Mutating a nanobody against an outer-membrane lipoprotein carrier protein

The target was the outer-membrane lipoprotein carrier protein from Aestuariicella: MKNIRMLALTVLTVWWGACASNAFAASAAEKLTEQLAPLTAITGRFTQIQKDAEGDVFSRSSGTFTMQRPGMLRWETLEPFPQLLVTDGNKIWLYDEDLEQVTISSVDEQLNQTPAIIFSGELKQIKQQFDVYTKDGARFSLKPKGSGEVYQRLDIEFENNLIKRMMILDGFGQTTEFALTDVTATAVKPLSHFQFQAPQGTDVLVHE

The starting nanobody, numbered sequentially along its chain, was: EVQLVESGGGLVQAGGSLRLSCVASGIDIDIAYLAWYRQPPGNERDWVATIFGDFIKYADSVKGRFTVSRDNAKNTLYLQMNSLEPEDTATYYCWDEFFEIWGQGTLVTVSS

Here is the predicted structure of the unmutated complex.
């Protein structure tokens, strides 16, 4: 009985120590997922700046957003030209009010071309789709694992456990930078908030 | 964890050449947003060059003399410095713009 108890205590102590050591070595993808997990329904304002490969700004826009899991996003550009990007997790609507045109795509076809991948994608898939890097658990850089990716790099910066900034580097050296402000939790919205019904006279384009 | 380590500094005669290395760990050099800076003795750090993705930009003072390149297999950024002048004497630093991480620096001394 004494030797059995000593062996059991030794085994438990070694096992507990090994588990504790492994728990402190969370990967960058796991840390990113932990930062994203509590952001289940949020709203805020954004500013967006696009730069060419020379670093010259060629576009500025601003507006509001609502993100809600699973996979729902409403991204409304208000300035300078009204545009609505909305997804229910299956389809993406891109509505240009001035052109009176909506483009309808599947999430699978558009996932690599919008910031929606962060807000609307499943968190476990981030690890499968990206190599993730971090220094401090607040700033993350993501490299797509695929060979035909639209993006070379996606950056996410957190402040106070909320997304503060994002940046996308595309294959042409253009950058799109997002600054998020007034980010707060929101009440769960009905699915219809993340869908679009085209007004009469709207030109409808469907991409497969 | 992202880390940067510079090497290749030393003493060189004016008109000579030197190649600096910056070995990155904890990030893929292919996507890193890196820059070379230099700090002349008694002065602030000056920007030298920036690389992100496949795109490179140089300060006017080094354009045509300095070349940035990388070796993805070695996860290493290079600064090839040609036609060196005494004014190029500085400690050279590798900098990650996004993570805000400096290397420890490597000293380059250009004698007249």
């Amino acid at each position: 009985m004494k030797n059995i108890r000593m062996l059991a205590l030794t085994v438990l102590t070694v096992w507990w120590g090994a588990c504790a050591s492994n728990a402190f070595a969370a990967s960058a993808a796991e840390k990113l997922t932990e930062q994203l997990a509590p952001l289940t329904a949020i709203t805020g304002r954004f500013t967006q700046i696009q730069k060419d490969a020379e670093g010259d700004v060629f576009s500025r826009s601003s507006g509001t957003f609502t993100m809600q899991r699973p996979g729902m996003l409403r991204w409304e550009t208000l300035e300078p030209f009204p545009q609505l990007l909305v997804t229910d997790g299956n389809k993406i609507w891109l509505y240009d009010e001035d052109l009176e045109q909506v483009t309808i795509s599947s999430v699978d076809e558009q996932l690599n071309q919008t910031p929606a991948i962060i807000f609307s994608g499943e968190l476990k898939q981030i690890k499968q789709q990206f190599d993730v890097y971090t220094k401090d658990g607040a700033r993350f850089s993501l490299k797509p694992k695929g060979s035909g990716e639209v993006y070379q790099r996606l950056d996410i910066e957190f402040e106070n456990n909320l997304i503060k900034r994002m940046m996308i580097l595309d294959g042409f050296g253009q950058t799109t930078e997002f600054a998020l402000t007034d980010v707060t939790a929101t009440a769960v919205k009905p699915l219809s908030h993340f869908q679009f019904q085209a007004p009469q006279g709207t030109d409808v384009l469907v991409h497969e | 964890e992202v880390q940067l380590v510079e090497s290749g500094g030393g003493l060189v005669q004016a008109g000579g050449s030197l190649r600096l290395s910056c070995v990155a760990s904890g990030i893929d050099i292919d996507i890193a947003y890196l820059a070379w800076y230099r700090q002349p003795p008694g002065n602030e750090r000056d920007w030298v060059a920036t690389i992100f993705g496949d795109f490179i930009k140089y300060a006017d003072s080094v354009k045509g003399r300095f070349t940035v390149s990388r070796d993805n297999a070695k996860n290493t950024l290079y600064l090839q410095m040609n036609s060196l002048e005494p004014e190029d004497t500085a400690t050279y630093y590798c900098w990650d713009e996004f993570f805000e991480i400096w290397g420890q620096g490597t000293l380059v001394t250009v004698s007249s």

All structures and effects on binding here were computed from a model of the interface, not measured.

The first candidate carried I31->V and Y33->L in CDR1, and was expected to be a weaker binder. The shorter V31 kept its contact with target K143 and its backbone hydrogen bond to R153 but no longer reached Y133. Position 33 only grazed target R153 either way. Lost packing may have mattered, as may binder D28 nearing the like-charged target D131, although D28 also gained a hydrogen bond to Y133. The starting design remained the template for further mutations.

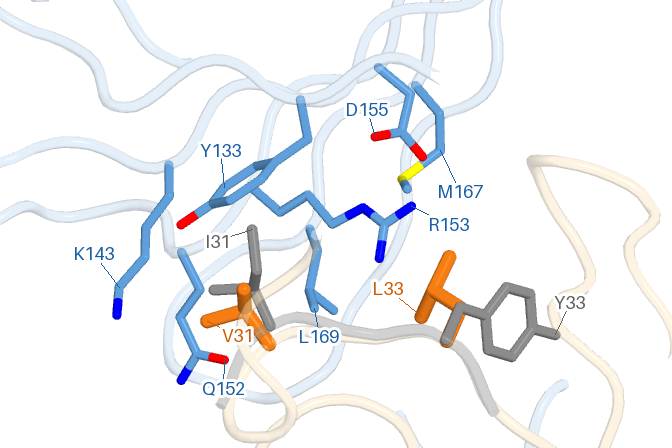
I31->V and Y33->L near target Y133, K143 and R153, with old side chains gray, new ones orange and target residues blue. In every panel, a dashed line is a polar contact in that particular model; the text counts only contacts that most of the models share.

D30->E in CDR1 with F98->L in CDR3 was predicted to be very harmful. Binder D30 had formed a salt bridge with target K143, while F98 lay across strand residues R139, F140, S141 and D155. The candidate could not be placed reliably, so any structural explanation is a guess. Glutamate preserves the charge, which casts more suspicion on losing the broad ring.

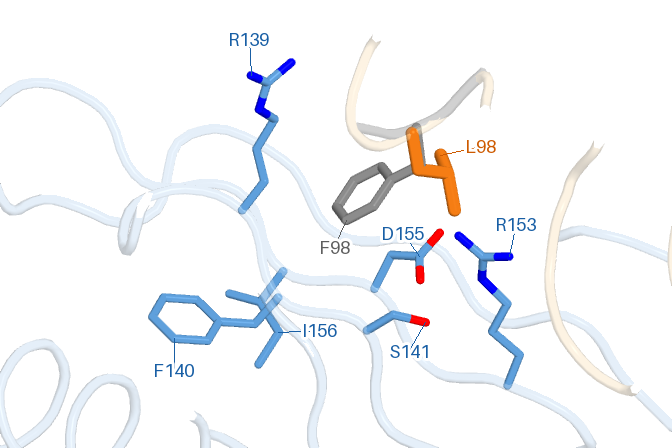
F98->L overlaid on the template's pose, beside target R139, F140, S141 and D155.

With D30->W, F98->D and I101->E, predicted binding was sharply reduced, and again no dependable pose emerged. The mutations removed the acid facing target K143 and put charges where hydrophobic side chains had met the R139 strand and K135. D98 could also have repelled target D155.

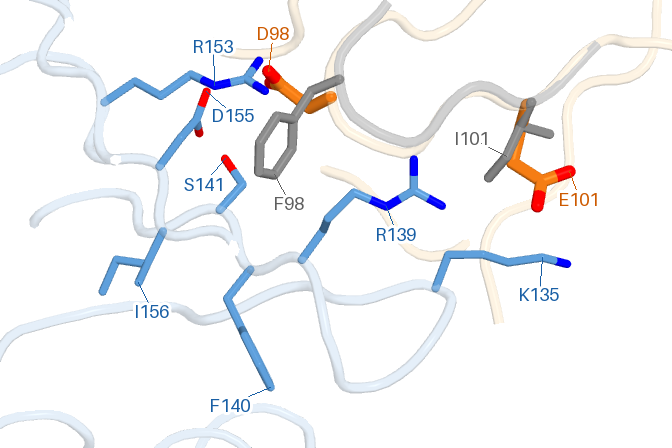
F98->D and I101->E overlaid on the template's pose, near target K135, R139 and D155.

Next came I31->L, F55->Q in CDR2 and E100->K in CDR3, which left predicted binding about unchanged. L31 traded target Y133 for packing against Q152 and R153. Q55 touched target E54 in place of A53, F172 and G173, and K100 gave up the salt bridge to target R139. Gains and losses may have balanced, and the template stayed.

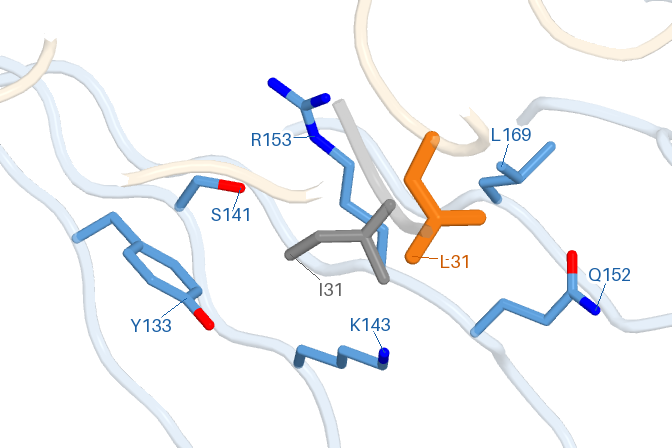
I31->L among target Y133, K143, Q152 and R153.

G53->R in CDR2, together with F55->Q and E100->K, outperformed the template in silico and replaced it. Where glycine had offered little, R53 rested against target L169. Q55 hydrogen-bonded to the backbone of target A53, and K100 lay along R139. Binder I31 exchanged Y133 for R153 and L169, and D30 lost its salt bridge. Since the previous candidate shared two of these mutations, the difference probably came from adding R53 or keeping I31.

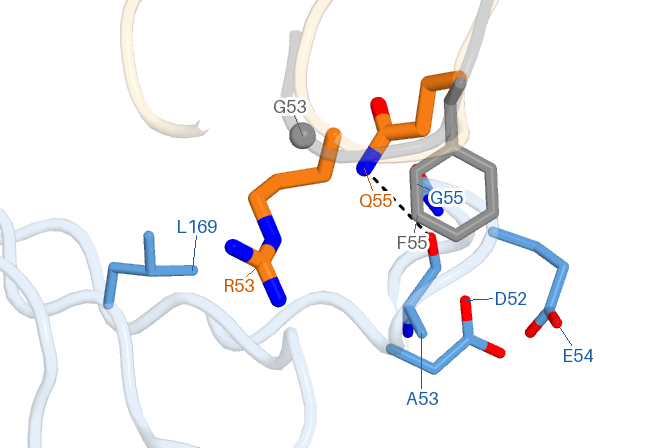
F55->Q and G53->R near target A53, E54 and L169, with the old binder overlaid on the new pose.

The CDR1 pair G26->S and A32->S was expected to help, and both were carried forward. Each position had previously only brushed the target. Now S26 sat against target Y133 and S32 hydrogen-bonded to target R153. A small hydroxyl suits an arginine's hydrogen-bond donors, though either mutation could have supplied the gain.

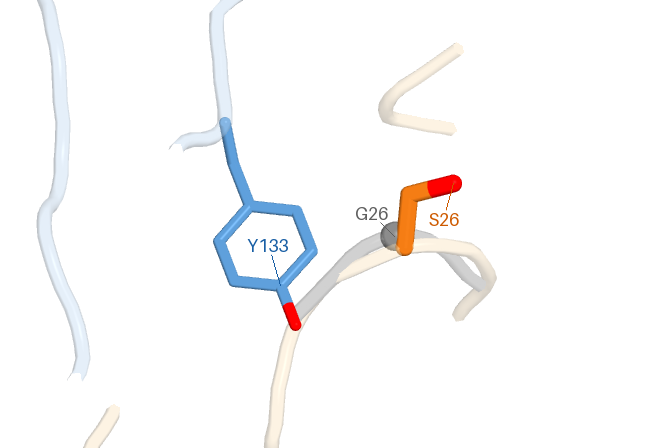
G26->S beside target Y133.

Predicted binding improved with S26->P and I101->M, making this candidate the template. The partners stayed the same, target Y133 for position 26 and K135 for position 101, so the contacts do not explain the result. Proline may have stiffened CDR1 while presenting its ring to the tyrosine.

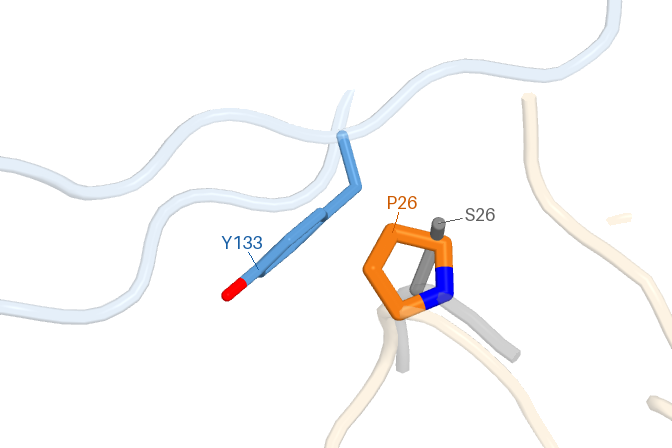
S26->P beside target Y133.

The candidate with S32->N and K100->H underperformed badly in silico. The larger N32 lost serine's hydrogen bond to target R153, while H100 kept the packing on target R139 and added a hydrogen bond. That points tentatively to position 32, where polarity alone may not be enough without the right reach.

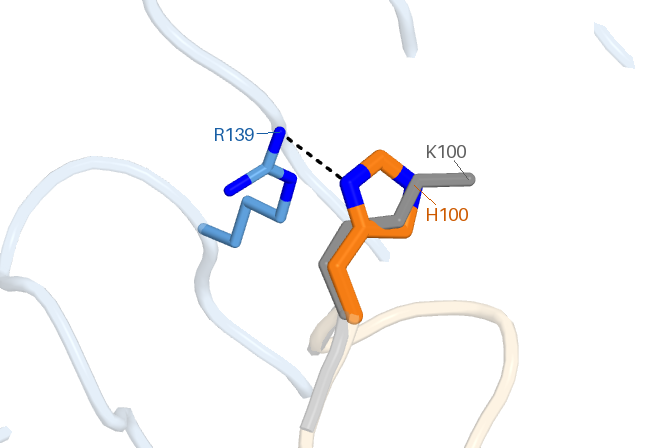
K100->H beside target R139.

P26->A with F98->K was expected to hurt severely. The model found no convincing placement once the proline against target Y133 and the phenylalanine over the strands were gone. Lysine at 98 might have paired with target D155, but it would also have brought positive charge near R139 and R153.

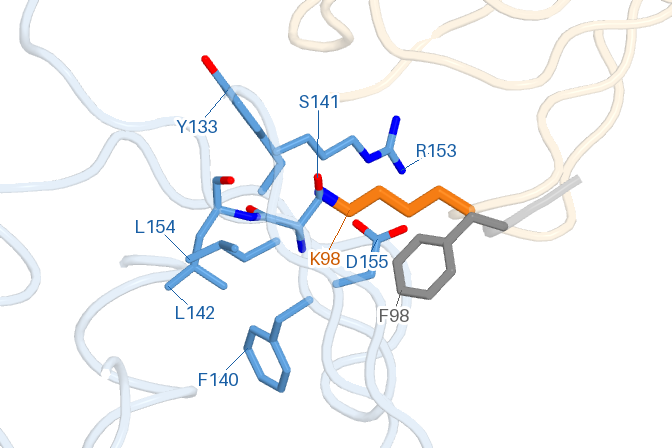
F98->K overlaid on the template's pose, near target S141, R153 and D155.

R53->G and Q55->F restored two starting residues and were predicted to be very harmful. In the template, R53 hydrogen-bonded to target Q152, whereas glycine made no lasting contact. F55 still touched target E54, but its side chain could not hydrogen-bond to the A53 backbone. The result supported the arginine and glutamine as a pair without separating them.

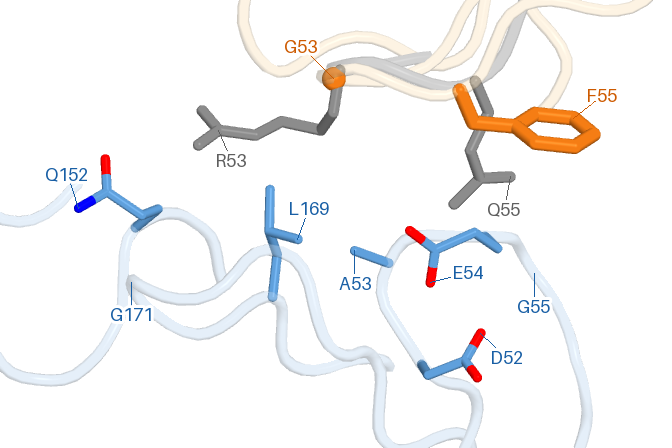
Q55->F and R53->G near target A53, E54 and Q152.

In CDR1, I27->L and I31->T were predicted to be harmless but no improvement, and were not kept. L27 mostly withdrew from target Y133. T31 let go of target K143 and Q152 while retaining L169 and R153, including the backbone hydrogen bond. Some side-chain packing here therefore seemed dispensable.

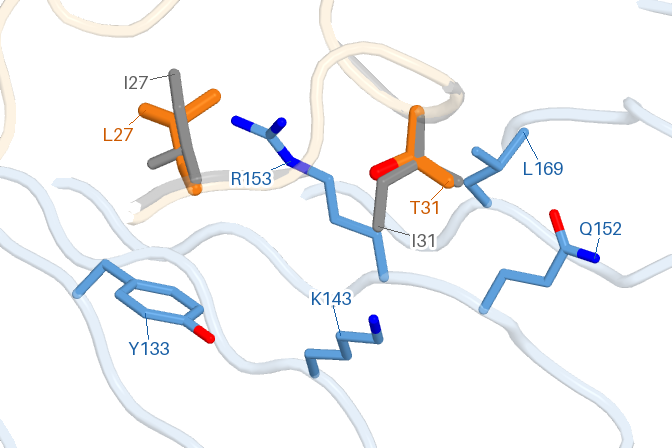
I31->T and I27->L near target Y133, K143, R153 and L169.

Combining Y33->K with F98->G gave an expected stronger binder, which became the template. Y33 had hardly engaged the target, but K33 hydrogen-bonded to the backbones of target D52 and G173 and packed against A53 and L169. Lysine suits such a site, with an amine for carbonyls and a carbon chain for nonpolar neighbors. G98 surrendered the ring's contacts and made a backbone hydrogen bond to target R165.

The pose shifted too, bringing binder F52 onto target F172 and G173 and separating I31 from R153. Leucine, aspartate and lysine at 98 had all been in failing candidates, so glycine may have allowed a rearrangement that those side chains did not, perhaps only with K33 present.

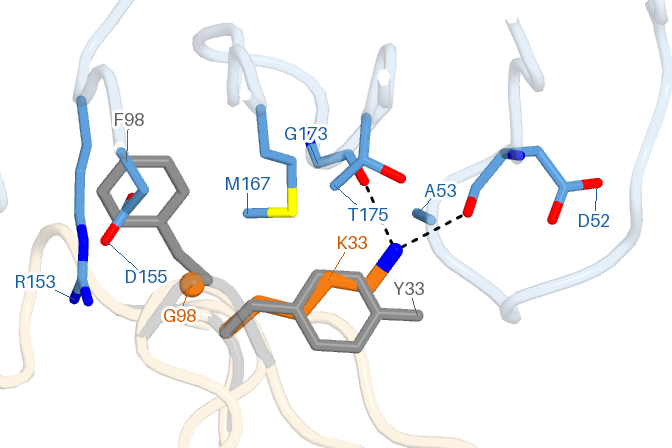
F98->G and Y33->K near target D52, A53, R153 and G173, with the old binder overlaid on the new pose.

I27->V, K57->L and G98->I together reduced predicted binding drastically, leaving no trustworthy pose. Binder I27 had touched target Y133 and R153, and K57 in CDR2 had lain against target E54 and formed a salt bridge with D56. Leucine cannot pair with that acidic loop, and a branched residue at 98 may not have fitted the shifted pose.

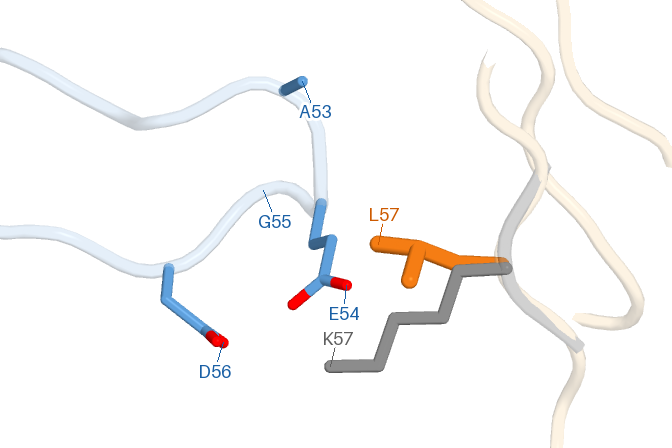
K57->L overlaid on the template's pose, beside target E54 and D56.

The CDR2 mutations T50->D, F52->G and R53->Y were expected to make a much weaker binder. Position 50 lost its faint contact with target A53, and G52 abandoned the whole patch of target L169, G171, F172 and G173. Y53 reached L169 and G173 but dropped the hydrogen bond to Q152. Binder K33 and Q55 also lost contacts, suggesting that these residues supported one another.

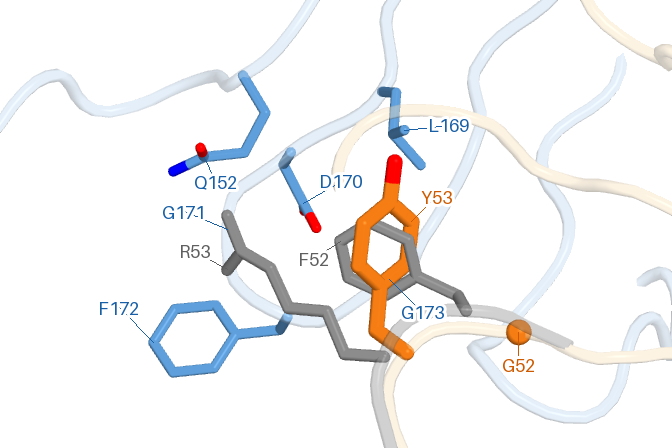
F52->G and R53->Y near target Q152, L169, F172 and G173.

I31->Y with F99->V underperformed by a wide margin in silico, and its pose was unresolved. Binder I31 had touched only target K143, whereas F99 in CDR3 had spanned Y133, T134, K135, R139, F140, S141 and R153. Valine could hardly cover that surface, though crowding by tyrosine may have contributed.

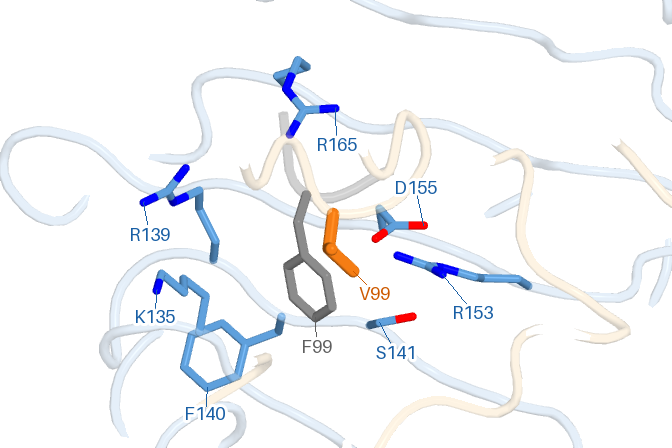
F99->V overlaid on the template's pose, near target K135, R139, S141 and R153.

The best design overall was the candidate that introduced K33 and G98. Its modelled interface was confident, and its predicted binding was far better than the start's: EVQLVESGGGLVQAGGSLRLSCVASPIDIDISKLAWYRQPPGNERDWVATIFRDQIKYADSVKGRFTVSRDNAKNTLYLQMNSLEPEDTATYYCWDEGFKMWGQGTLVTVSS

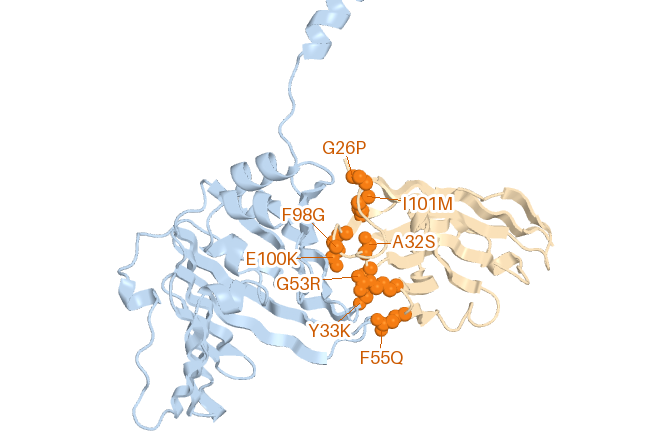
The final complex, with the target pale blue, the binder pale orange and side chains that differ from the start as orange spheres.

For this target, the predictions favor two aromatic anchors on the binder: F99 over the strands around target Y133 and R139, and F52 against L169 and F172. They also favor P26 and I27 against target Y133, with M101 against K135. Around these belong well-matched polar groups: S32 and D96 for target R153, D28 for K143, R53 for Q152, K57 for D56, and K100 for E177. Binder K33 and Q55 supply donors for the backbones of the target's loops.

The predictions argue against shrinking either anchor, enlarging S32, reverting R53 and Q55, or removing the charge at 57. Position 98 fared well as phenylalanine in the earlier pose and as glycine alongside K33, and poorly as anything else tried. Every candidate carried several mutations, so these preferences are firmer for combinations than for single residues.